Design review of a nanobody against a Rhodobacterales isomerase

A tryptophan on one of the target's helices was the most distinctive residue of this site, and all three CDR loops of the starting nanobody (VHH) gathered around its broad ring. The target was N-(5'-phosphoribosyl)anthranilate isomerase from Rhodobacterales, or possibly one domain of it. The structures here were computed, so every effect on binding is a prediction and none is a measurement.

Target sequence: MLVKSPNHAREWIDQVFAAKSVARGGIVRRSVAWVEHEIGRGRFIQEVEARGFHLLECGGQFIVICNRRPIRNLV

Starting nanobody: QVQLQESGGGLVQAGGSLRVSCAASGRTSRIYIVAWFRQAPGKEREFLAAMTRRDFTEYGDSVRGRFTISRDYAKNSVDLQLDGLRPEDTAVYYCAATSGPVELDDPENYDYWGQGTQVTVSS

This is the structural model for those sequences.
């Protein structure tokens, strides 16, 4: 039986952002349903915001742009 | 150091069903995600389904509602039930595994792969 530990959300999110693409300011994509299952929507938003990254939701996917450069929406 | 072996492929008529199984051996405590992909001749590998150690499941759009991923505790395997099979489902079916959160549908994120099992659906 899986039991949610007090540090589960921290551990899960740290693994998400450990990817090399994050260090290079790239893009990470995660299923909204999976995020909600593991840590909840609110916590994920907070973690992205705390890093100064950008977050989009499209087609059941969270899309994280892992840098702090300004976004210009062209459409 | 993880070895994956698929089984359960074969020949079936359109509309039929098959169950494919993925057994893991070696350092299986490092497996967090098991996924199924398939590859038809001349095509790229296609994501079918994934299951995490924490019981989250996700499906590719083309198979959602027809295929079901599950654990078989008696066989200690991760299985994919293939229902409503069509000739276009003909492919080699692969299981794959990795140790942490990734984009589930990207075959480049998976570290371990089985040899594949052939599924052939006749019209």
């Amino acid at each position: 039986m899986l039991v949610k530990s007090p540090n589960h959300a921290r551990e899960w999110i740290d693994q998400v952002f450990a990817a090399k693409s994050v260090a290079r300011g790239g893009i990470v994509r995660r299923s909204v349903a999976w995020v909600e299952h593991e840590i909840g929507r609110g916590r994920f938003i907070q973690e992205v915001e705390a890093r100064g990254f950008h977050l989009l939701e499209c087609g059941g996917q969270f899309i994280v742009i892992c840098n702090r450069r300004p976004i210009r929406n062209l459409v | 150091q993880v070895q994956l072996q698929e089984s359960g492929g074969g020949l079936v008529q359109a509309g039929g069903s098959l169950r494919v199984s993925c057994a893991a051996s070696g350092r299986t405590s490092r497996i967090y995600i098991v996924a199924w992909f398939r590859q038809a001749p001349g095509k790229e590998r296609e994501f079918l389904a994934a299951m995490t150690r924490r019981d989250f499941t996700e499906y590719g759009d083309s198979v959602r509602g027809r295929f079901t991923i599950s654990r078989d505790y008696a066989k200690n395997s991760v299985d994919l039930q293939l229902d409503g099979l069509r000739p276009e489902d003909t492919a080699v079916y692969y299981c794959a595994a990795t140790s942490g959160p990734v984009e589930l549908d990207d075959p480049e994120n998976y570290d371990y792969w089985g040899q594949g099992t052939q599924v052939t659906v006749s019209s």

Numbering runs sequentially along each chain and follows no antibody scheme. The tryptophan was target W34, surrounded by binder Y32 and I33 of CDR1, T52 and F56 of CDR2, and L104 of CDR3. Nearby, a target strand presented R29, R30 and S31, and a second helix presented H8, W12, Q15 and V16. Each step applied mutations to the template, the best design up to that point, which was replaced only when a variant outranked it.

Where F56L and E58D were made in step 1, the binder's predicted affinity fell steeply. F56 had rested against target A33, W34 and H37, and E58 had hydrogen-bonded to target S31. The variant had no reliable placement on the target, so its new contacts were unknown. Leucine lacks a flat ring and aspartate has a shorter reach, and either loss could have mattered.

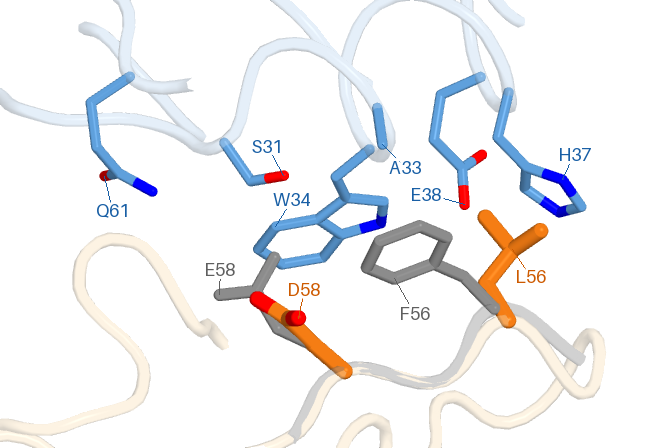
F56L and E58D overlaid on the template's pose near target S31, A33, W34 and H37, with old side chains gray, new ones orange and target residues blue. These views use one predicted model apiece and draw its polar contacts as dashes; only those that persist from model to model count as bonds in the text.

In step 2, T52R with E103L was predicted to be highly detrimental to binding. T52 had sat against target W34. E103 had lain along target R29, hydrogen-bonded to its backbone and formed a salt bridge with target R30. No dependable complex emerged. Arginine may have been too long for the space beside the tryptophan, and leucine could not supply the glutamate's polar bonds.

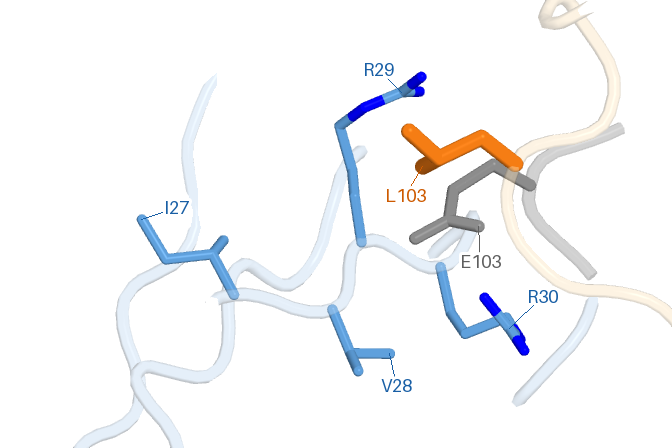
E103L overlaid on the template's pose beside target I27, V28, R29 and R30.

Carrying E103H alone in step 3, the binder was expected to bind the target far less readily. Its position on the target became uncertain, and this time a single mutation was responsible. Histidine can form hydrogen bonds but has no negative charge, which suggested that the target's R29 and R30 called for an acidic partner.

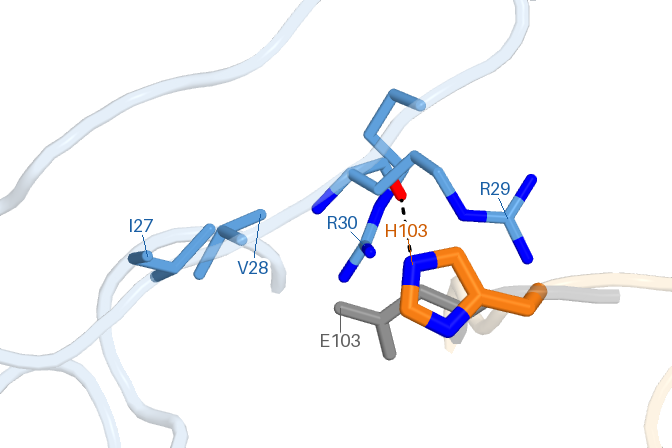
E103H beside target I27, V28, R29 and R30.

With E58Q and P101V in step 4, computed binding came out weaker than for the template. P101 had nestled against target W12, Q15 and V16 while its backbone hydrogen-bonded to target R30. Valine kept the nonpolar character but gave up the ring that restrains the loop, and glutamine removed the charge facing target S31. The modeled complex was too uncertain to show which change counted.

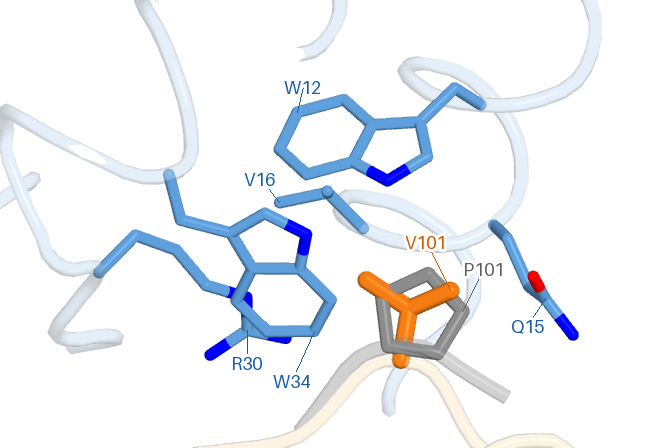
P101V among target W12, Q15, V16, R30 and W34.

Introduced into the binder's CDR1 in step 5, R30S was a neutral change for predicted binding. Neither the arginine nor the serine made lasting contact with the target, which probably explained the tolerance. Elsewhere, P101 lost touch with target V16 at no evident cost. The starting design remained the template.

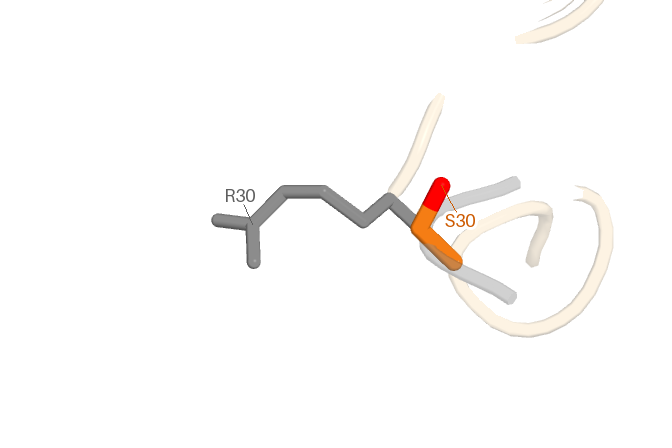
Binder mutation R30S, with no target residue near enough to be drawn.

The Y32S and F56L variant of step 6 was predicted to show much weaker binding than the template. It removed aromatic rings that had both leaned on target W34, and the model found no convincing way to seat it. F56L had now appeared in two poor variants, which made it a suspect, although it was accompanied each time.

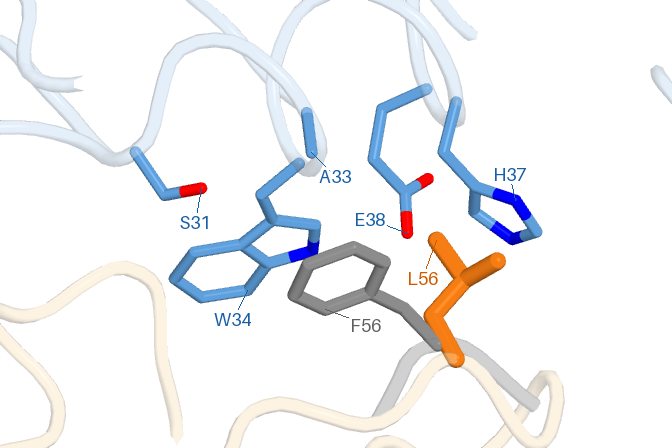
F56L overlaid on the template's pose near target A33, W34 and H37.

Where F56Y and L104T were made in step 7, modeled affinity dropped. Tyrosine preserved the ring that had faced target A33, W34 and H37, while threonine put a smaller, more polar group where L104 had covered W34. Reduced cover of the tryptophan was a plausible cause, but without a trustworthy pose the mutations could not be told apart.

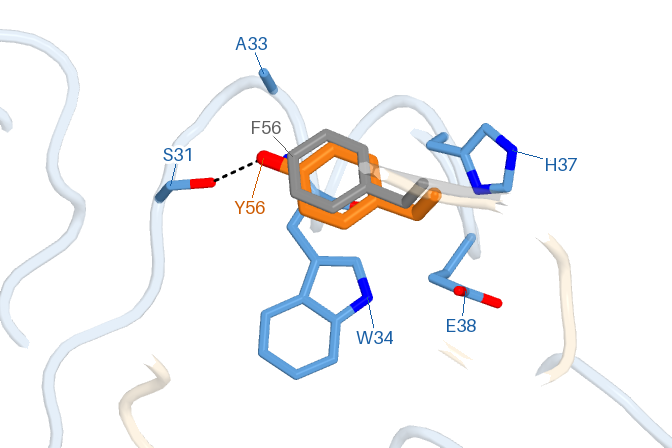
F56Y near target S31, A33, W34, H37 and E38.

For binding to the target, E58F with P101A in step 8 was computed to be severely detrimental. Phenylalanine could not take over the hydrogen bond from E58 to target S31, and alanine offered less surface than proline to target W12, Q15 and V16. The binder's placement was again unresolved, leaving both explanations open.

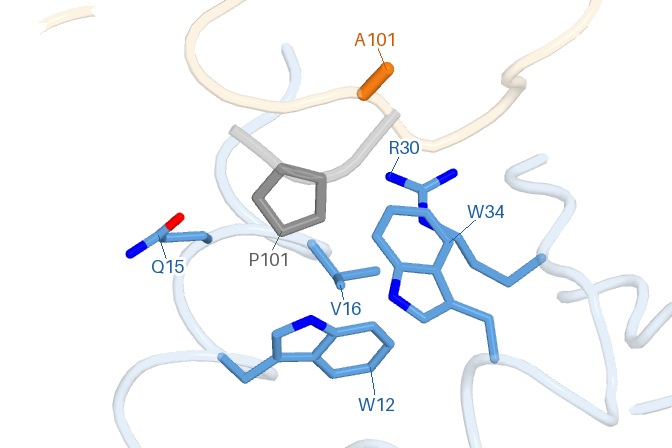
P101A overlaid on the template's pose among target W12, Q15, V16, R30 and W34.

Given T52W and F56Q in step 9, the binder was predicted to engage the target much less readily. Both original residues had touched target W34. The pair put a bulky ring in a small threonine's place and a flexible amide in the phenylalanine's. No credible pose resulted, and an added ring at 52 evidently did not make up for the one removed at 56.

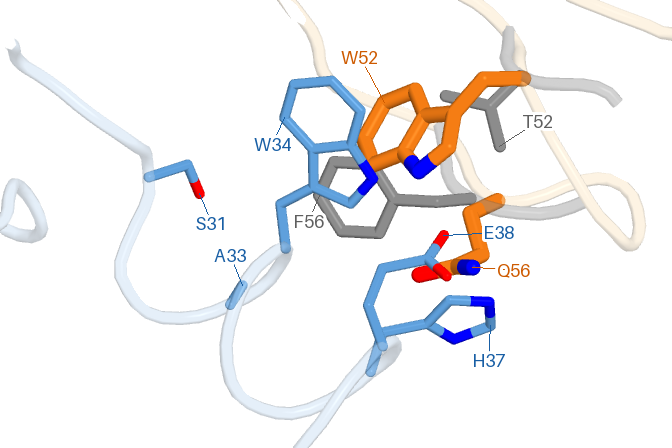
T52W and F56Q overlaid on the template's pose near target A33, W34 and H37.

With E103Y and L104N in step 10, predicted binding came out far below that of the template. These mutations removed the acid paired with target R30 and made the neighboring contact with target W34 polar. The new contacts could not be established, but the result agreed with step 3, where replacing E103 had been damaging by itself.

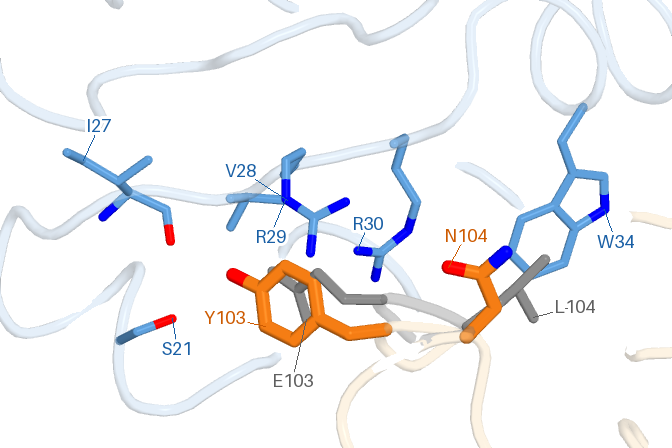
E103Y and L104N overlaid on the template's pose near target R29, R30 and W34.

Introduced together in step 11, R53S and E58H were a setback for modeled binding, and the variant had no well-defined pose. R53 had made no consistent target contact in this template, whereas E58 had bonded to target S31. That pointed tentatively to E58H, though an indirect role for the arginine could not be excluded.

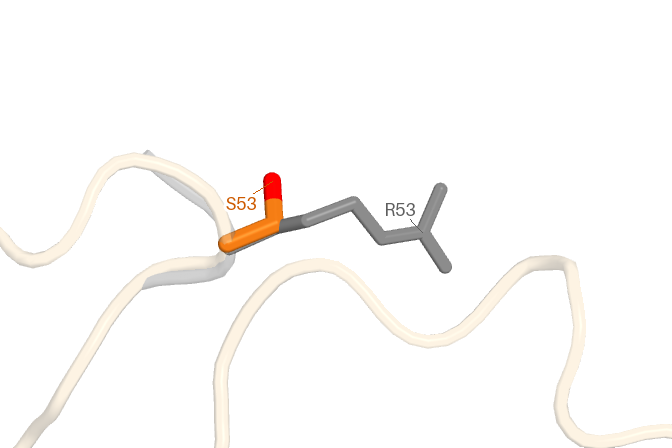
R53S overlaid on the template's pose, with no target residue near enough to be drawn.

The Y32E and F56Y variant of step 12 was expected to show stronger binding than the template, and it took the template's place. Y56 kept the phenylalanine's contacts with target A33, W34 and H37. E32 no longer held steady contact with the target, so the packing of Y32 against W34 appeared dispensable. These contacts did not explain the gain, and neither mutation could claim it alone. The result did make L104T the likelier culprit in step 7.

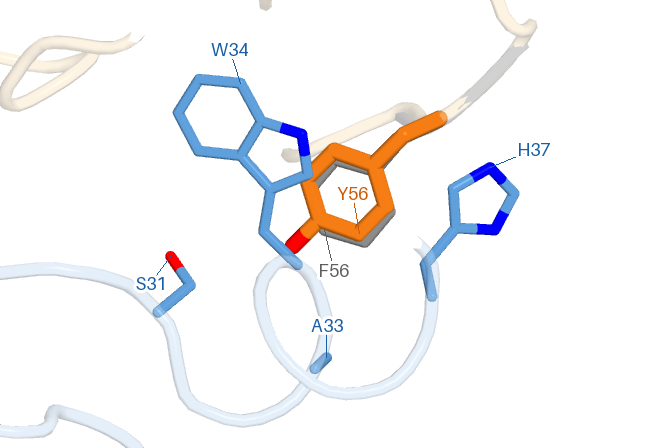
F56Y against target S31, A33, W34 and H37.

Where R54N was made in step 13, predicted affinity climbed sharply, and the variant became the template. R54 had begun with a salt bridge to target E38, but after step 12 it only packed against and hydrogen-bonded to target H8, with a backbone hydrogen bond to target H37. N54 kept the H8 packing and the H37 bond, and traded the hydrogen bond to H8 for one to E38.

The binder also shifted, bringing its A24, T28 and I31 against M1 in the target's N-terminal loop. In this template, binder R53 and D55 were engaged with the target, and Y56 hydrogen-bonded to target S31 and the W34 backbone. The shorter side chain at 54 may have let the nanobody settle into a broader interface.

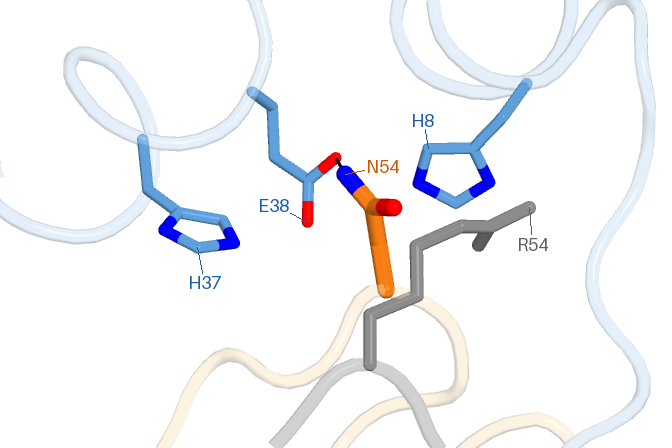
R54N among target H8, H37 and E38.

In step 14, S29V with L104I was predicted to be detrimental to binding. Binder S29 had only grazed target V3, and valine made no lasting contact there. I104 still lay against target W34, but the pose moved. Binder A24, T28 and I31 came away from target M1, and binder E32 approached the like-charged target E38. Lost packing and charge repulsion could account for the decline, though which mutation caused the shift was unclear.

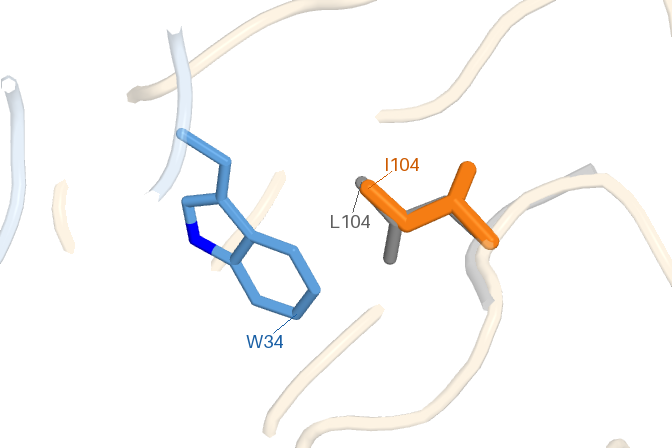
L104I beside target W34.

Bearing I33D and D55T in step 15, the binder was computed to bind far less readily. Binder I33 had packed against target W34, and D55 had formed a salt bridge with target K4. The variant could not be placed with any certainty. Burying an aspartate against a nonpolar ring is usually costly, and threonine cannot pair its charge with a lysine as aspartate does, so either could have contributed.

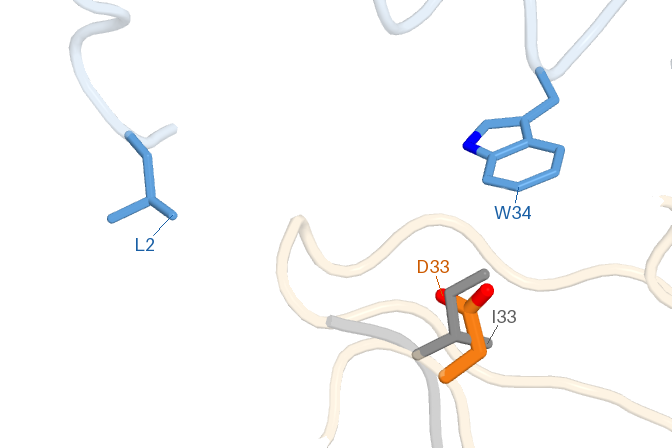
I33D near target L2 and W34.

With T52M and Y56R in step 16, modeled binding came out much weaker than for the template, with no reliable pose. Arginine was probably a poor stand-in for a tyrosine that combined ring packing on target A33, W34 and H37 with hydrogen bonds to target S31 and the W34 backbone. Methionine may also have crowded W34, as suspected for the earlier large replacements of T52.

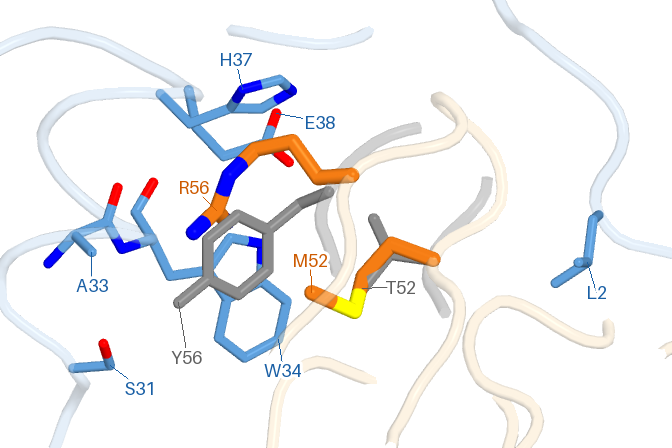
T52M and Y56R overlaid on the template's pose near target L2, S31, A33, W34 and H37.

Introduced in step 17, Y56Q and D105Y were a major setback for predicted binding. Glutamine retained hydrogen-bonding ability but lost the ring beside target W34, while tyrosine at 105 removed the acid that had paired with target R29. The complex was too poorly defined to divide the cost between them.

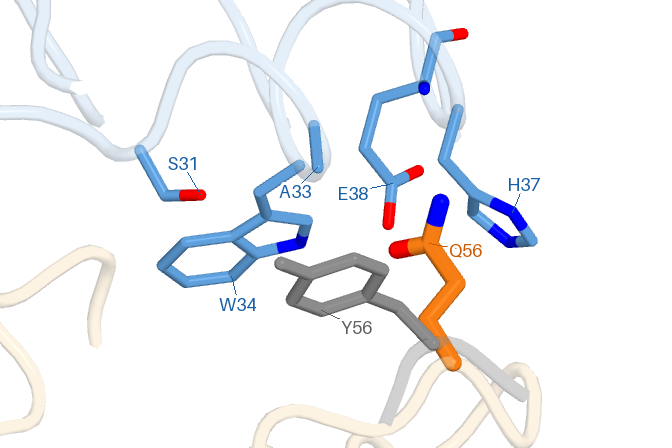
Y56Q overlaid on the template's pose near target S31, A33, W34 and H37.

The R53I and D105P variant of step 18 was expected to bind far more weakly than the template. R53 had packed against target L2, V3 and H8, hydrogen-bonded to H8 and formed a salt bridge with target E11. I53 kept the packing and added target K4, but lost the polar bonds. P105 gave up the salt bridge to target R29 and made no steady contact in its place.

Elsewhere, binder V34 reached target M1, T52 bonded to target E38, and the Y56 backbone bonded to target H37. Against that, binder T28 left M1, binder I31 lost its backbone pairing with target L2, and Y56 lost its bond to the W34 backbone. The new contacts apparently could not offset these losses and the missing charge pairs.

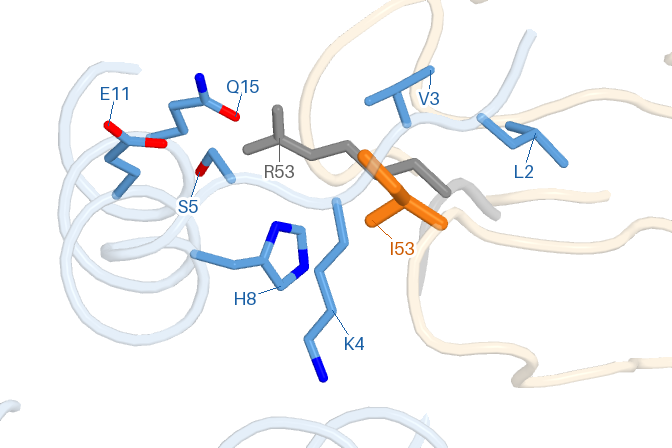
R53I near target L2, V3, K4, H8 and E11.

Where binder mutations R30S and M51Y were made in step 19, predicted affinity rose, and both were kept. Position 30 stayed clear of the target. Y51 packed against target L2 as M51 had, while binder A24 lost contact with target M1. The earlier neutral result for R30S hinted that the tyrosine helped, perhaps by giving L2 a broader, stiffer surface. That result came from a different template, however, and the contacts alone did not explain the gain.

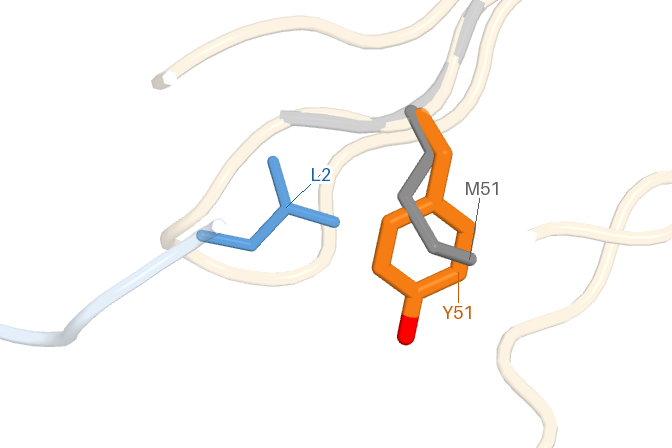
M51Y beside target L2.

The step 19 variant was the best design overall. It carried R30S, Y32E, M51Y, R54N and F56Y, had a confidently modeled interface, and was predicted to bind far better than the starting nanobody.

Final nanobody: QVQLQESGGGLVQAGGSLRVSCAASGRTSSIEIVAWFRQAPGKEREFLAAYTRNDYTEYGDSVRGRFTISRDYAKNSVDLQLDGLRPEDTAVYYCAATSGPVELDDPENYDYWGQGTQVTVSS

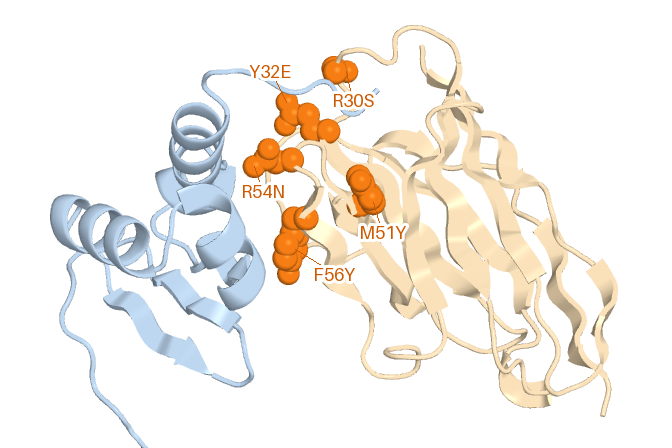
The final complex, with the target pale blue, the binder pale orange and the side chains that differ from the start shown as orange spheres.

The predictions favored a binder that enclosed target W34 with an aromatic ring at 56, nonpolar side chains at 33 and 104, and a small residue at 52. Tyrosine suited 56, where it could also form hydrogen bonds. Along the target strand, they favored E103 for R30, D105 for R29 and E58 for S31, with P101 seated against target W12, Q15 and V16. The clearest single gain came from a short amide at 54, between target H8 and E38. The favored pose also held the target's N-terminal region, with binder T28 and I31 on M1, binder V34, Y51 and framework R71 on L2, D55 paired with K4, and R53 reaching E11.

The models disfavored removing the acids at 58, 103 or 105, shortening E58, losing the ring at 56, enlarging 52, replacing P101, or putting polar residues at 33 or 104. They also argued against giving up the charge pairs at 53 and 55, or shifting CDR1 away from target M1. Of these cautions, only the one at 103 rested on a single mutation, and the rest were inferred from pairs.